Q: The target is a DarT domain-containing protein from Marinomonas, possibly just one domain of it: MSIKDQKLLYHLTSLENLASILTHGLLPRSQLNNFTDVADSDIVTKRQAQKLQDYVPFHFFSKNPFDLAAQHTYKDKTFVLIAVRRDHASANNWQIIPRHPLANEETTRLNYSQGMDSINWGLMNQRNYSDHHCKSVCMAECLSPEAVPANQFFKIFTQNQTVDQQVQEIMKSVNITVSTQINENMFVKHHD

The starting minibinder is: MLFYKYKTEEERVLFNALFLLALYADELKNPKTREEYIEQFIKDLAEDFDVDKVKEYVERYLR

In silico complex, binder last:
């Protein structure tokens, strides 16, 4: 099945974030309080409102180049995939970056319909990351302009039963339930 | 955001830089694409961080 015909969008995140995500939703980076001390809030807010930091990014398939880089960089961390329906993205006119831009290019953000037509799905289906053009296409993103609340989460994918049980415990602790599914093949395997 | 809890802004910058290096590892190792992807790495880092603050943190760290 072509990636174009799939029904979900994916967001990789650390298990340690999940309680906050279930409670507050998936937030744009611009709404996360990561500064240690004093930022001029007007300056920071203005810059972030003009940047991709104001969006929540999703990807069209698991184990895309972003997901691989994250899991390789943070080998000691446990990850989960939060899935939302593409119908939700379409209905809310999420934007699409159809491929990762080159250094001398401006980032192109298209409305959902134009973006879906612009993605090179044939090249994305090859998943040949040694070809840097194919890798760029596989780095396509679908962007929510707003926080995505937990009631829009279609499913949380986990690598194995141990992680699934941890997710169940977290959901119980915050009294929020999302459907889960174990799928080892959606994650990088780390050897002990 | 992969992690919501960093001890400092400098730590956040470092981990995101390491992530970007992992993302572009193959292109940075290839002489034909290396210079372009050094520029891409810098562009991506600047999009996520205030360049003046990154400079300040690097100078403080190297002190």
């Amino acid at each position: 099945m072509s990636i174009k015909d799939q029904k979900l969008l994916y967001h990789l995140t650390s298990l340690e974030n999940l309680a906050s995500i279930l409670t507050h939703g998936l937030l744009p980076r611009s709404q996360l309080n990561n500064f240690t001390d004093v930022a001029d809030s007007d300056i920071v807010t203005k810059r972030q409102a003009q940047k991709l930091q104001d969006y929540v990014p999703f990807h069209f398939f698991s184990k895309n180049p972003f997901d691989l880089a994250a899991q390789h960089t943070y080998k000691d961390k446990t990850f989960v995939l939060i899935a939302v329906r593409r119908d939700h993205a379409s209905a809310n006119n999420w934007q699409i970056i159809p491929r990762h831009p080159l250094a001398n290019e401006e980032t192109t953000r298209l409305n959902y319909s134009q973006g879906m037509d612009s993605i090179n799905w044939g090249l994305m289906n090859q998943r040949n990351y040694s070809d840097h053009h194919c890798k760029s296409v596989c780095m396509a993103e679908c962007l929510s302009p707003e926080a995505v609340p937990a009631n829009q989460f279609f499913k949380i994918f986990t690598q194995n039963q141990t992680v699934d049980q941890q997710v169940q415990e977290i959901m119980k602790s915050v009294n929020i339930t999302v459907s889960t599914q174990i799928n080892e093949n959606m994650f990088v395997k780390h050897h002990d | 955001m992969l992690f919501y809890k960093y001890k400092t802004e400098e730590e956040r910058v470092l981990f995101n830089a390491l992530f970007l290096l992992a993302l572009y590892a193959d292109e940075l190792k290839n002489p034909k694409t290396r210079e372009e992807y050094i520029e891409q790495f810098i562009k991506d880092l600047a999009e996520d961080f205030d360049v003046d603050k990154v400079k300040e943190y690097v100078e403080r760290y190297l002190r």

A: Every structure and binding outcome here comes from computation, and nothing has been measured.

Q: Does E27->T + Y37->F compromise recognition of the target?

A: Yes, recognition is predicted to suffer. The binder's E27 lies against target H132 and forms a salt bridge with K135, which a short, neutral threonine cannot replace. Binder Y37 only grazes target L102 and H132. The lost charge pair is a plausible cause, but the variant has no reliable placement, and the swaps come together. The start remains the working design.

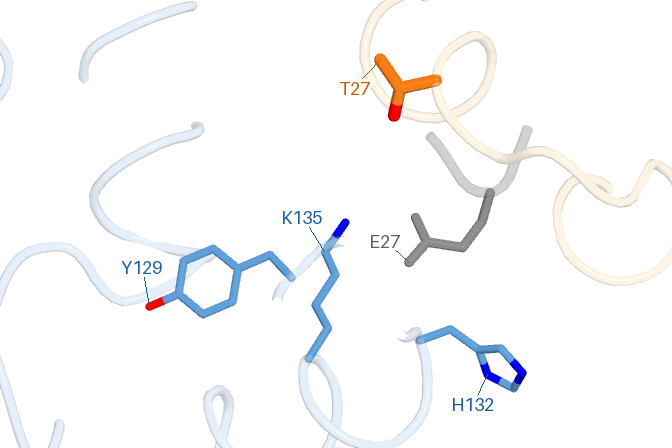
E27->T is overlaid on the earlier pose near target H132 and K135, with the old side chain gray, the new one orange and target residues blue. Here and below, any dashes link polar atoms that lie close in one sampled model; some don't hold up in repeat predictions, and the text doesn't count them.

Q: Would the binder bind better or worse after Y4->F + L23->K + E47->K?

A: Worse, the prediction suggests, with no dependable pose. The binder's L23 nestles against target P65, F66, A69 and M139, a greasy patch that probably suits lysine poorly. Binder Y4, touching target N17, S20, I21 and L32, loses its hydroxyl, and binder E47 reverses charge at the fringe near target L52 and Q53. None of the swaps is kept.

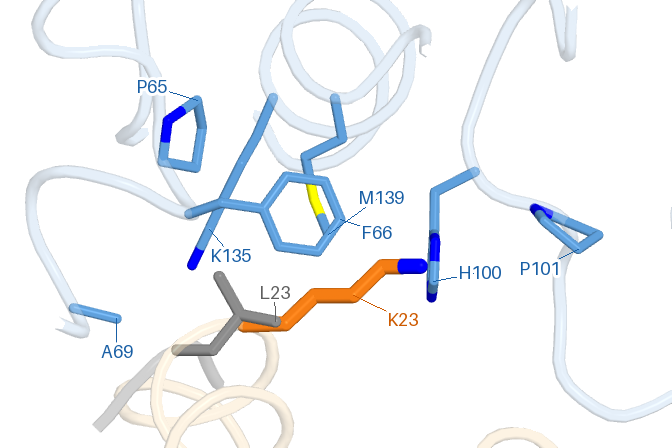
L23->K is overlaid on the earlier pose near target P65, F66, A69 and M139.

Q: If we introduced L23->K + Q40->K, should we expect the binder to improve?

A: No, expect a decline, again without a settled pose. Lysine once more brings a charge to the nonpolar patch, close to the target's own K135. The binder also gives up Q40, which hydrogen-bonds to the backbone of target A103. Two setbacks sharing L23->K cast suspicion on that swap, though neither isolates it.

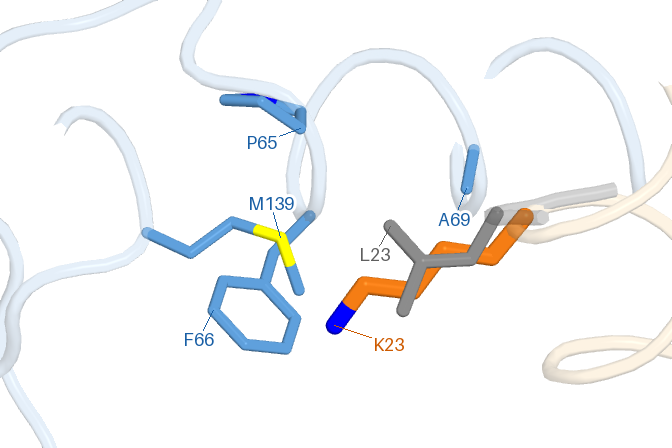
L23->K is shown on the earlier pose beside target P65, F66, A69 and M139.

Q: How would K43->V change the interaction with the target?

A: It would likely weaken it. The binder's K43, in the second helix, rests against target A103 and hydrogen-bonds to the backbone of E105. Valine has neither the reach nor a side-chain donor, which may be why this swap alone leaves the binder's placement uncertain.

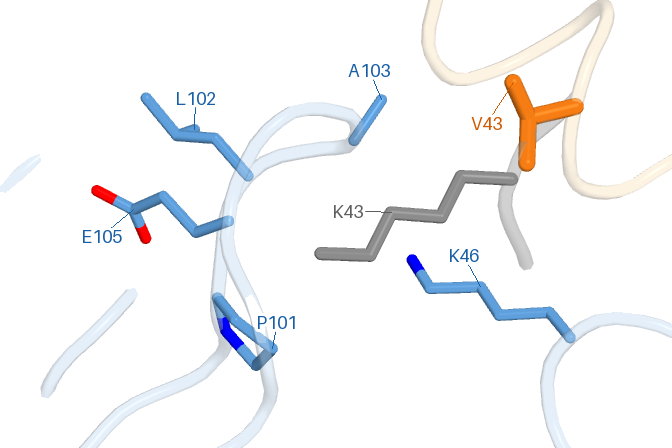
K43->V is shown near target P101, L102, A103 and E105.

Q: After Y4->L + K43->F, how well does this binder bind?

A: Probably less well than before, and no trustworthy pose emerges. Phenylalanine restores bulk at binder position 43 but cannot donate the hydrogen bond to target E105. Leucine removes the ring that binder Y4 lays against target I21 and L32. Either could matter, and the start is still the working design.

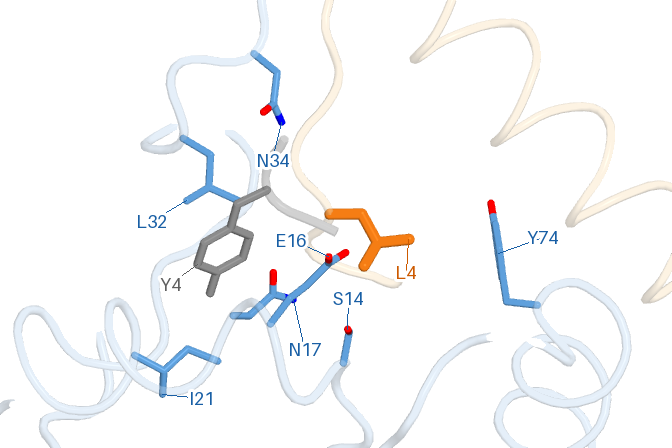
Y4->L is overlaid on the earlier pose near target N17, I21 and L32.

Q: Does A22->I + E39->Q compromise recognition of the target?

A: No, predicted recognition improves. In the binder's first helix, A22 touches only target A69, whereas isoleucine also reaches H72 and T73. Binder position 39 just brushes target A103 before and after. The pose shifts: binder L18 meets target T73, binder Y4 trades packing against target N17 for Y74, and binder F3 gains a backbone hydrogen bond to N17. Fuller coverage of the target helix may explain the gain, though the swaps are not separated. Both enter the working design.

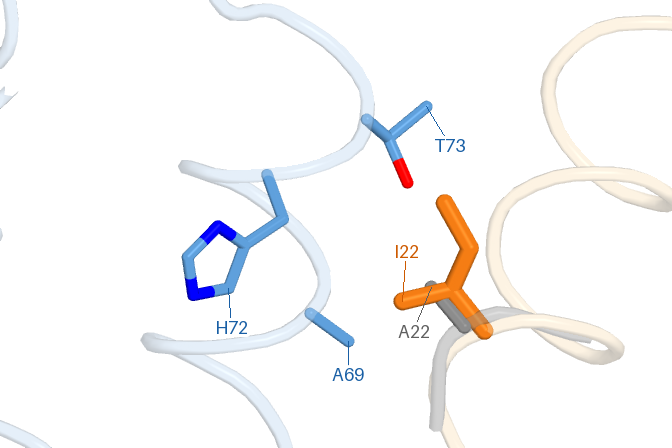
A22->I is shown with target A69, H72 and T73.

Q: Would the binder bind better or worse after D48->R?

A: Much worse, according to the prediction. The binder's D48 forms a salt bridge with target R29. Arginine would turn that attraction into repulsion, a likely reason the variant finds no convincing pose. The aspartate stays.

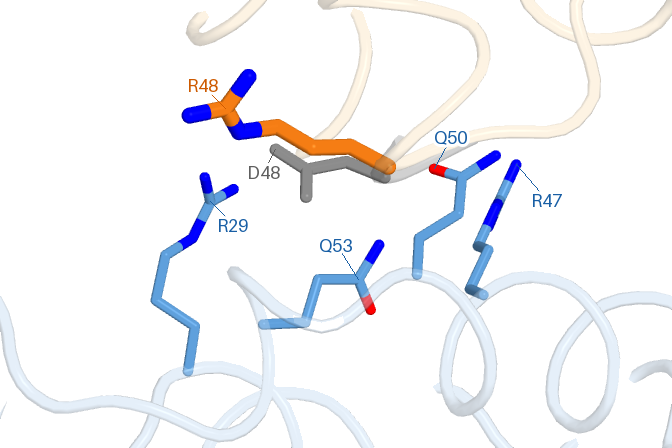
D48->R is overlaid on the earlier pose near target R29, R47, Q50 and Q53.

Q: If we introduced L2->V + V13->F + Y24->F, should we expect the binder to improve?

A: Yes, a large improvement is expected. The pose shifts, and binder position 2 moves from target A70 and Y74 to F79. Binder Y24 touches and hydrogen-bonds to target H100, while F24 instead meets M139, a natural partner for a nonpolar ring. Binder position 13 has no lasting target contact either way. Better nonpolar matching may help, but no single swap can take the credit. All three join the working design.

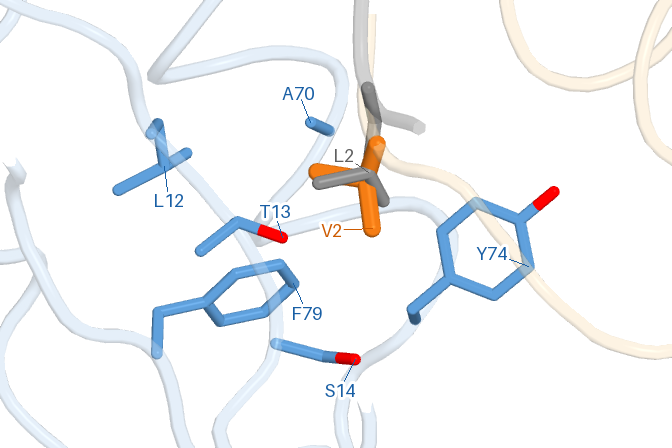
L2->V is shown near target A70, Y74 and F79.

Q: How would L23->A + E47->D change the interaction with the target?

A: It is predicted to weaken it greatly, leaving no reliable pose. Alanine stays nonpolar but is probably too small to cover target P65, F66, A69 and M139 as the binder's L23 does. Binder E47 only skims target R29, L52 and Q53, and aspartate keeps its charge, so the lost leucine is the likelier cause. Both swaps are dropped.

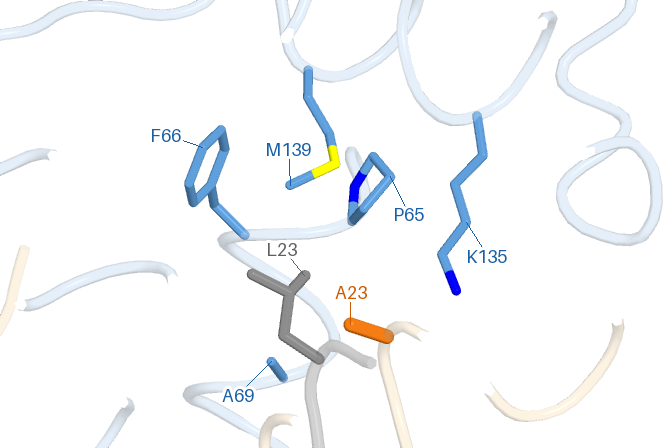
L23->A is shown with target P65, F66, A69 and M139.

Q: After E9->L + F19->K, how well does this binder bind?

A: Probably far less well than before, and its position becomes uncertain. The binder's F19 sits against target F66, A69 and A70, where lysine would put a charge in place of a flat, nonpolar ring. The change to binder E9, which touches target F35, may contribute too.

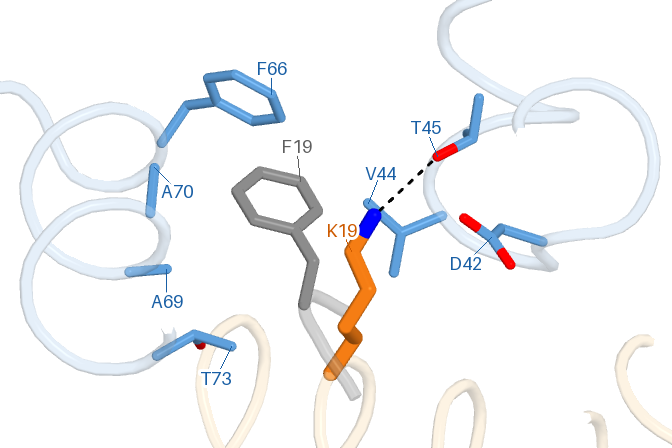
F19->K is shown near target F66, A69, A70 and T73.

Q: Does E59->K compromise recognition of the target?

A: Yes, in the prediction it does. Position 59, in the binder's third helix, makes no consistent target contact as glutamate or lysine, so the contacts do not explain the decline. The working design keeps E59.

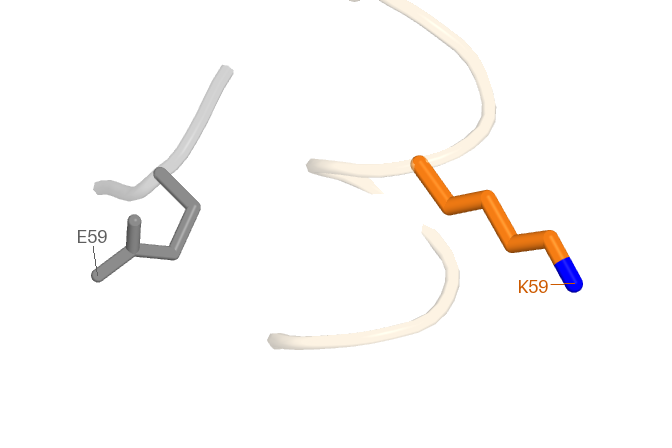
E59->K is shown with the old binder overlaid on the new pose and no target residue close enough to draw.

Q: Would the binder bind better or worse after Q40->V?

A: Better, as modelled. The binder's Q40 touches target A103 and hydrogen-bonds to its backbone and to H100. Valine gives up those bonds but fits against both L102 and A103, and binder Y37 now settles against L102 as well. Compact nonpolar contact seems to be worth more here than the polar links. V40 goes into the working design.

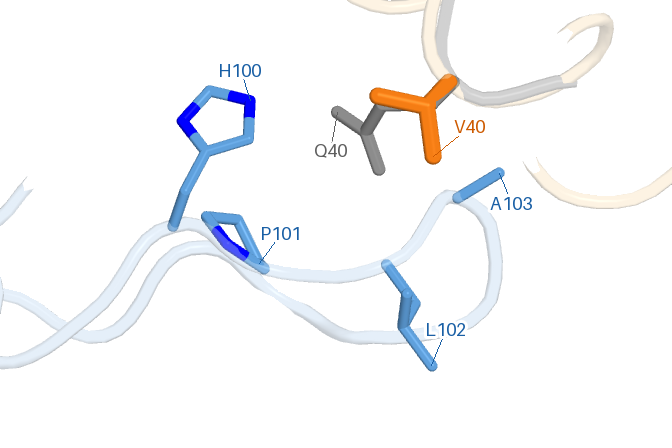
Q40->V is shown with target H100, P101, L102 and A103.

Q: If we introduced F19->W + E36->D, should we expect the binder to improve?

A: No, expect a steep decline. The binder adopts a different pose, in which W19 keeps target F66 but leaves A69 and A70 for L52, Q53, H100, P101 and E141. The larger ring may not fit the original site. Shortening binder E36 also loses its contact with target L102. Neither swap is kept.

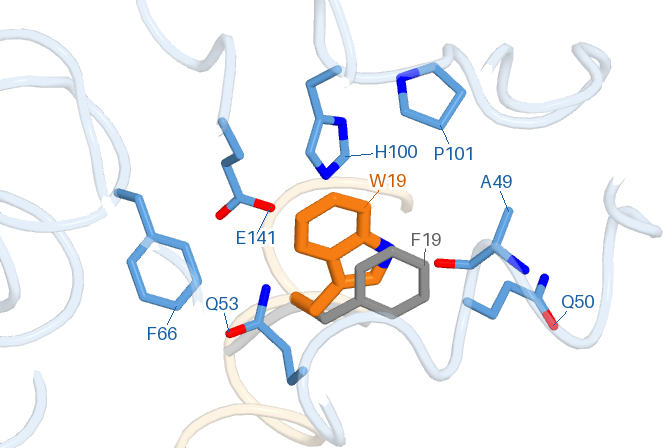
F19->W is shown near target Q53, F66, H100 and P101, with the old binder overlaid on the new pose.

Q: How would F19->T + K43->R change the interaction with the target?

A: It should weaken it sharply. The binder's T19 keeps target A69 and hydrogen-bonds to T73, but loses F66 and A70. Binder K43 bonds to the backbone of target L102 and E105, while arginine bonds to H100 and the backbone of P101 and L102. Binder F3 gains target I21, and binder Y37 no longer lies against L102. The new hydrogen bonds apparently fail to repay the lost packing, so the working design stands.

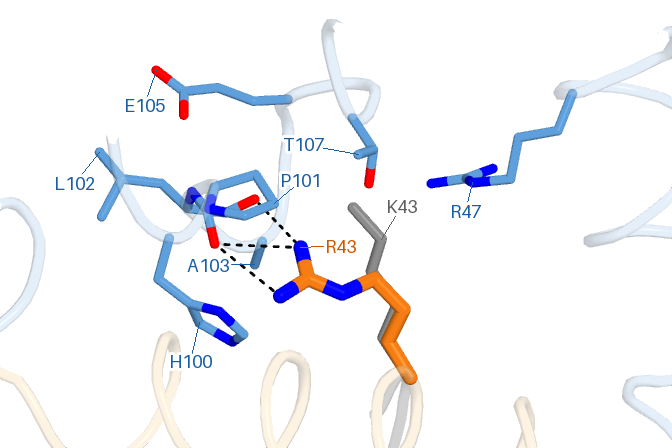
K43->R is shown with target H100, P101, L102 and E105.

Q: After F15->H + E27->K + E36->D, how well does this binder bind?

A: Probably much less well than before, with no credible pose. Lysine at binder position 27 would face target K135 with a like charge instead of a salt bridge. Histidine makes binder F15's contact with target Y74 more polar, and binder D36 may fall short of target L102. The blame cannot be divided among them.

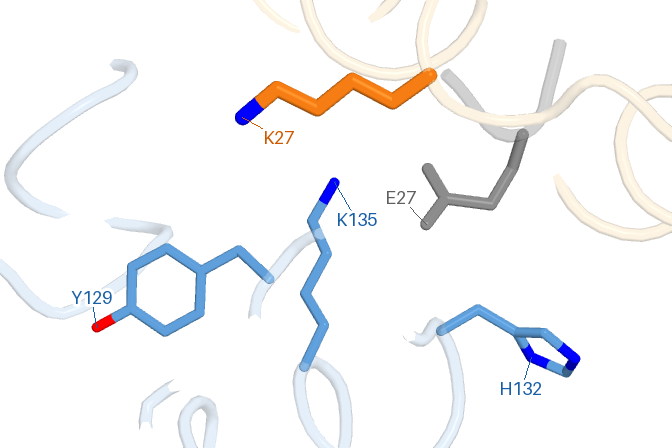
E27->K is overlaid on the earlier pose near target Y129, H132 and K135.

Q: Does E36->Y + Q39->G + E47->Q compromise recognition of the target?

A: Yes, predicted recognition is badly compromised. Binder position 36 leaves target L102 and only grazes A103, as position 39 still does. Binder Q47 stays near target L52 and Q53 but loses the glutamate's faint contact with R29. As the pose shifts, binder Y6 stops resting on target Y74, and binder Y37 on L102. Glycine could also loosen the binder's second helix. The swaps are discarded.

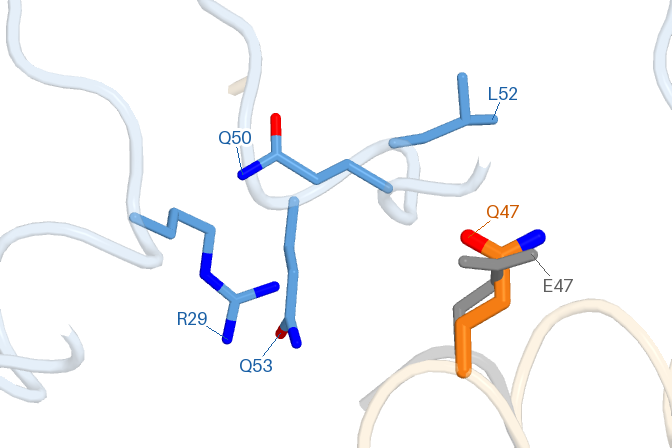
E47->Q is shown near target R29, L52 and Q53.

Q: Would the binder bind better or worse after F19->L + E47->F?

A: Far worse, the prediction indicates, and no clear pose remains. Leucine keeps binder position 19 greasy but may not match the ring's fit against target F66, A69 and A70. Binder F47 also replaces an acid near target R29 with a bulky ring, so the leucine cannot be judged alone.

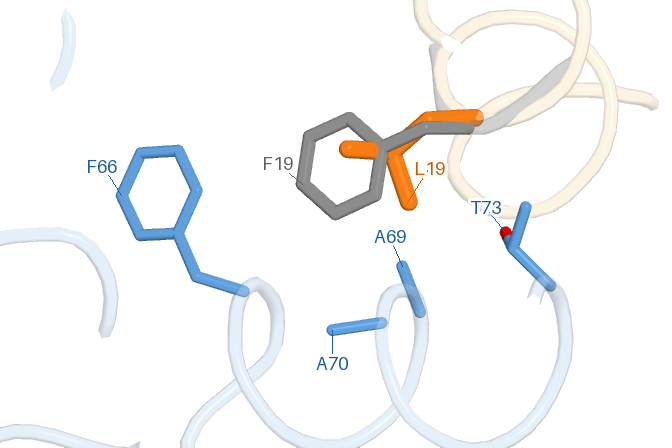
F19->L is overlaid on the earlier pose near target F66, A69 and A70.

Q: If we introduced F19->M + Y37->N + D48->N, should we expect the binder to improve?

A: No, expect a large decline, with the placement unresolved. Methionine replaces the binder's ring at target F66 with a flexible chain. Binder Y37 touches target L102 and hydrogen-bonds to H132, a span asparagine is probably too short for, and binder N48 lacks the charge for a salt bridge with target R29. None is carried forward.

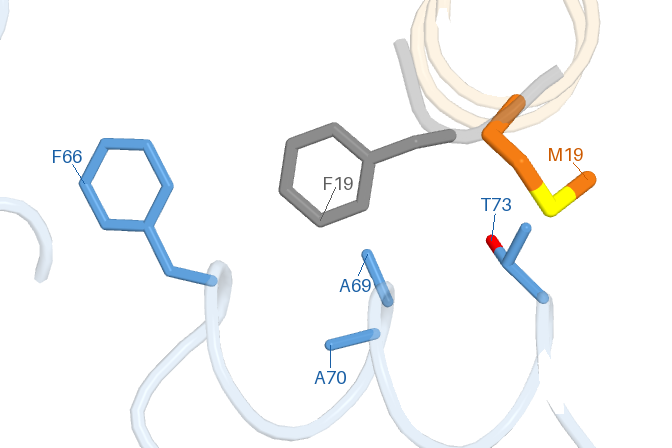
F19->M is overlaid on the earlier pose near target F66, A69, A70 and T73.

Q: Which design comes out best overall?

A: The one carrying L2->V + V13->F + A22->I + Y24->F + E39->Q + Q40->V. It is predicted to bind far better than the start, with a confidently modelled interface. Its sequence is: MVFYKYKTEEERFLFNALFLLILFADELKNPKTREEYIQVFIKDLAEDFDVDKVKEYVERYLR

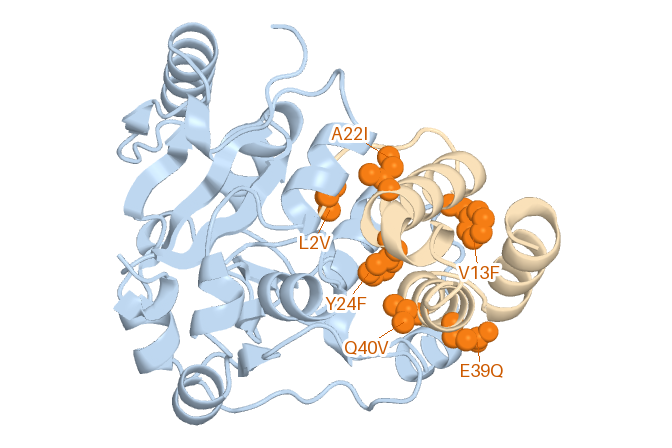
The final complex shows the target in pale blue, the binder in pale orange and the side chains that differ from the start as orange spheres.

Q: What does this target want from a binder?

A: The predictions favor a well-fitted nonpolar face on the binder's first helix. F19 and L23 cover the target patch formed by P65, F66, A69, A70 and M139, with I22 reaching H72 and T73, F24 meeting M139, and F15 against Y74. Every replacement of F19 or L23 fares worse, though always alongside other swaps.

On the binder's second helix, they favor a compact nonpolar V40 against target L102 and A103, with E36 and Y37 also touching L102 and K43 donating hydrogen bonds to that loop's backbone. They also favor acids opposite the target's positive charges: binder D48 for R29 and, less directly shown, binder E27 for K135.

The changes to avoid, on these predictions, are reversing or neutralizing those acids, putting charge or a poorly sized side chain into the nonpolar patch, and giving up snug packing merely to add hydrogen bonds.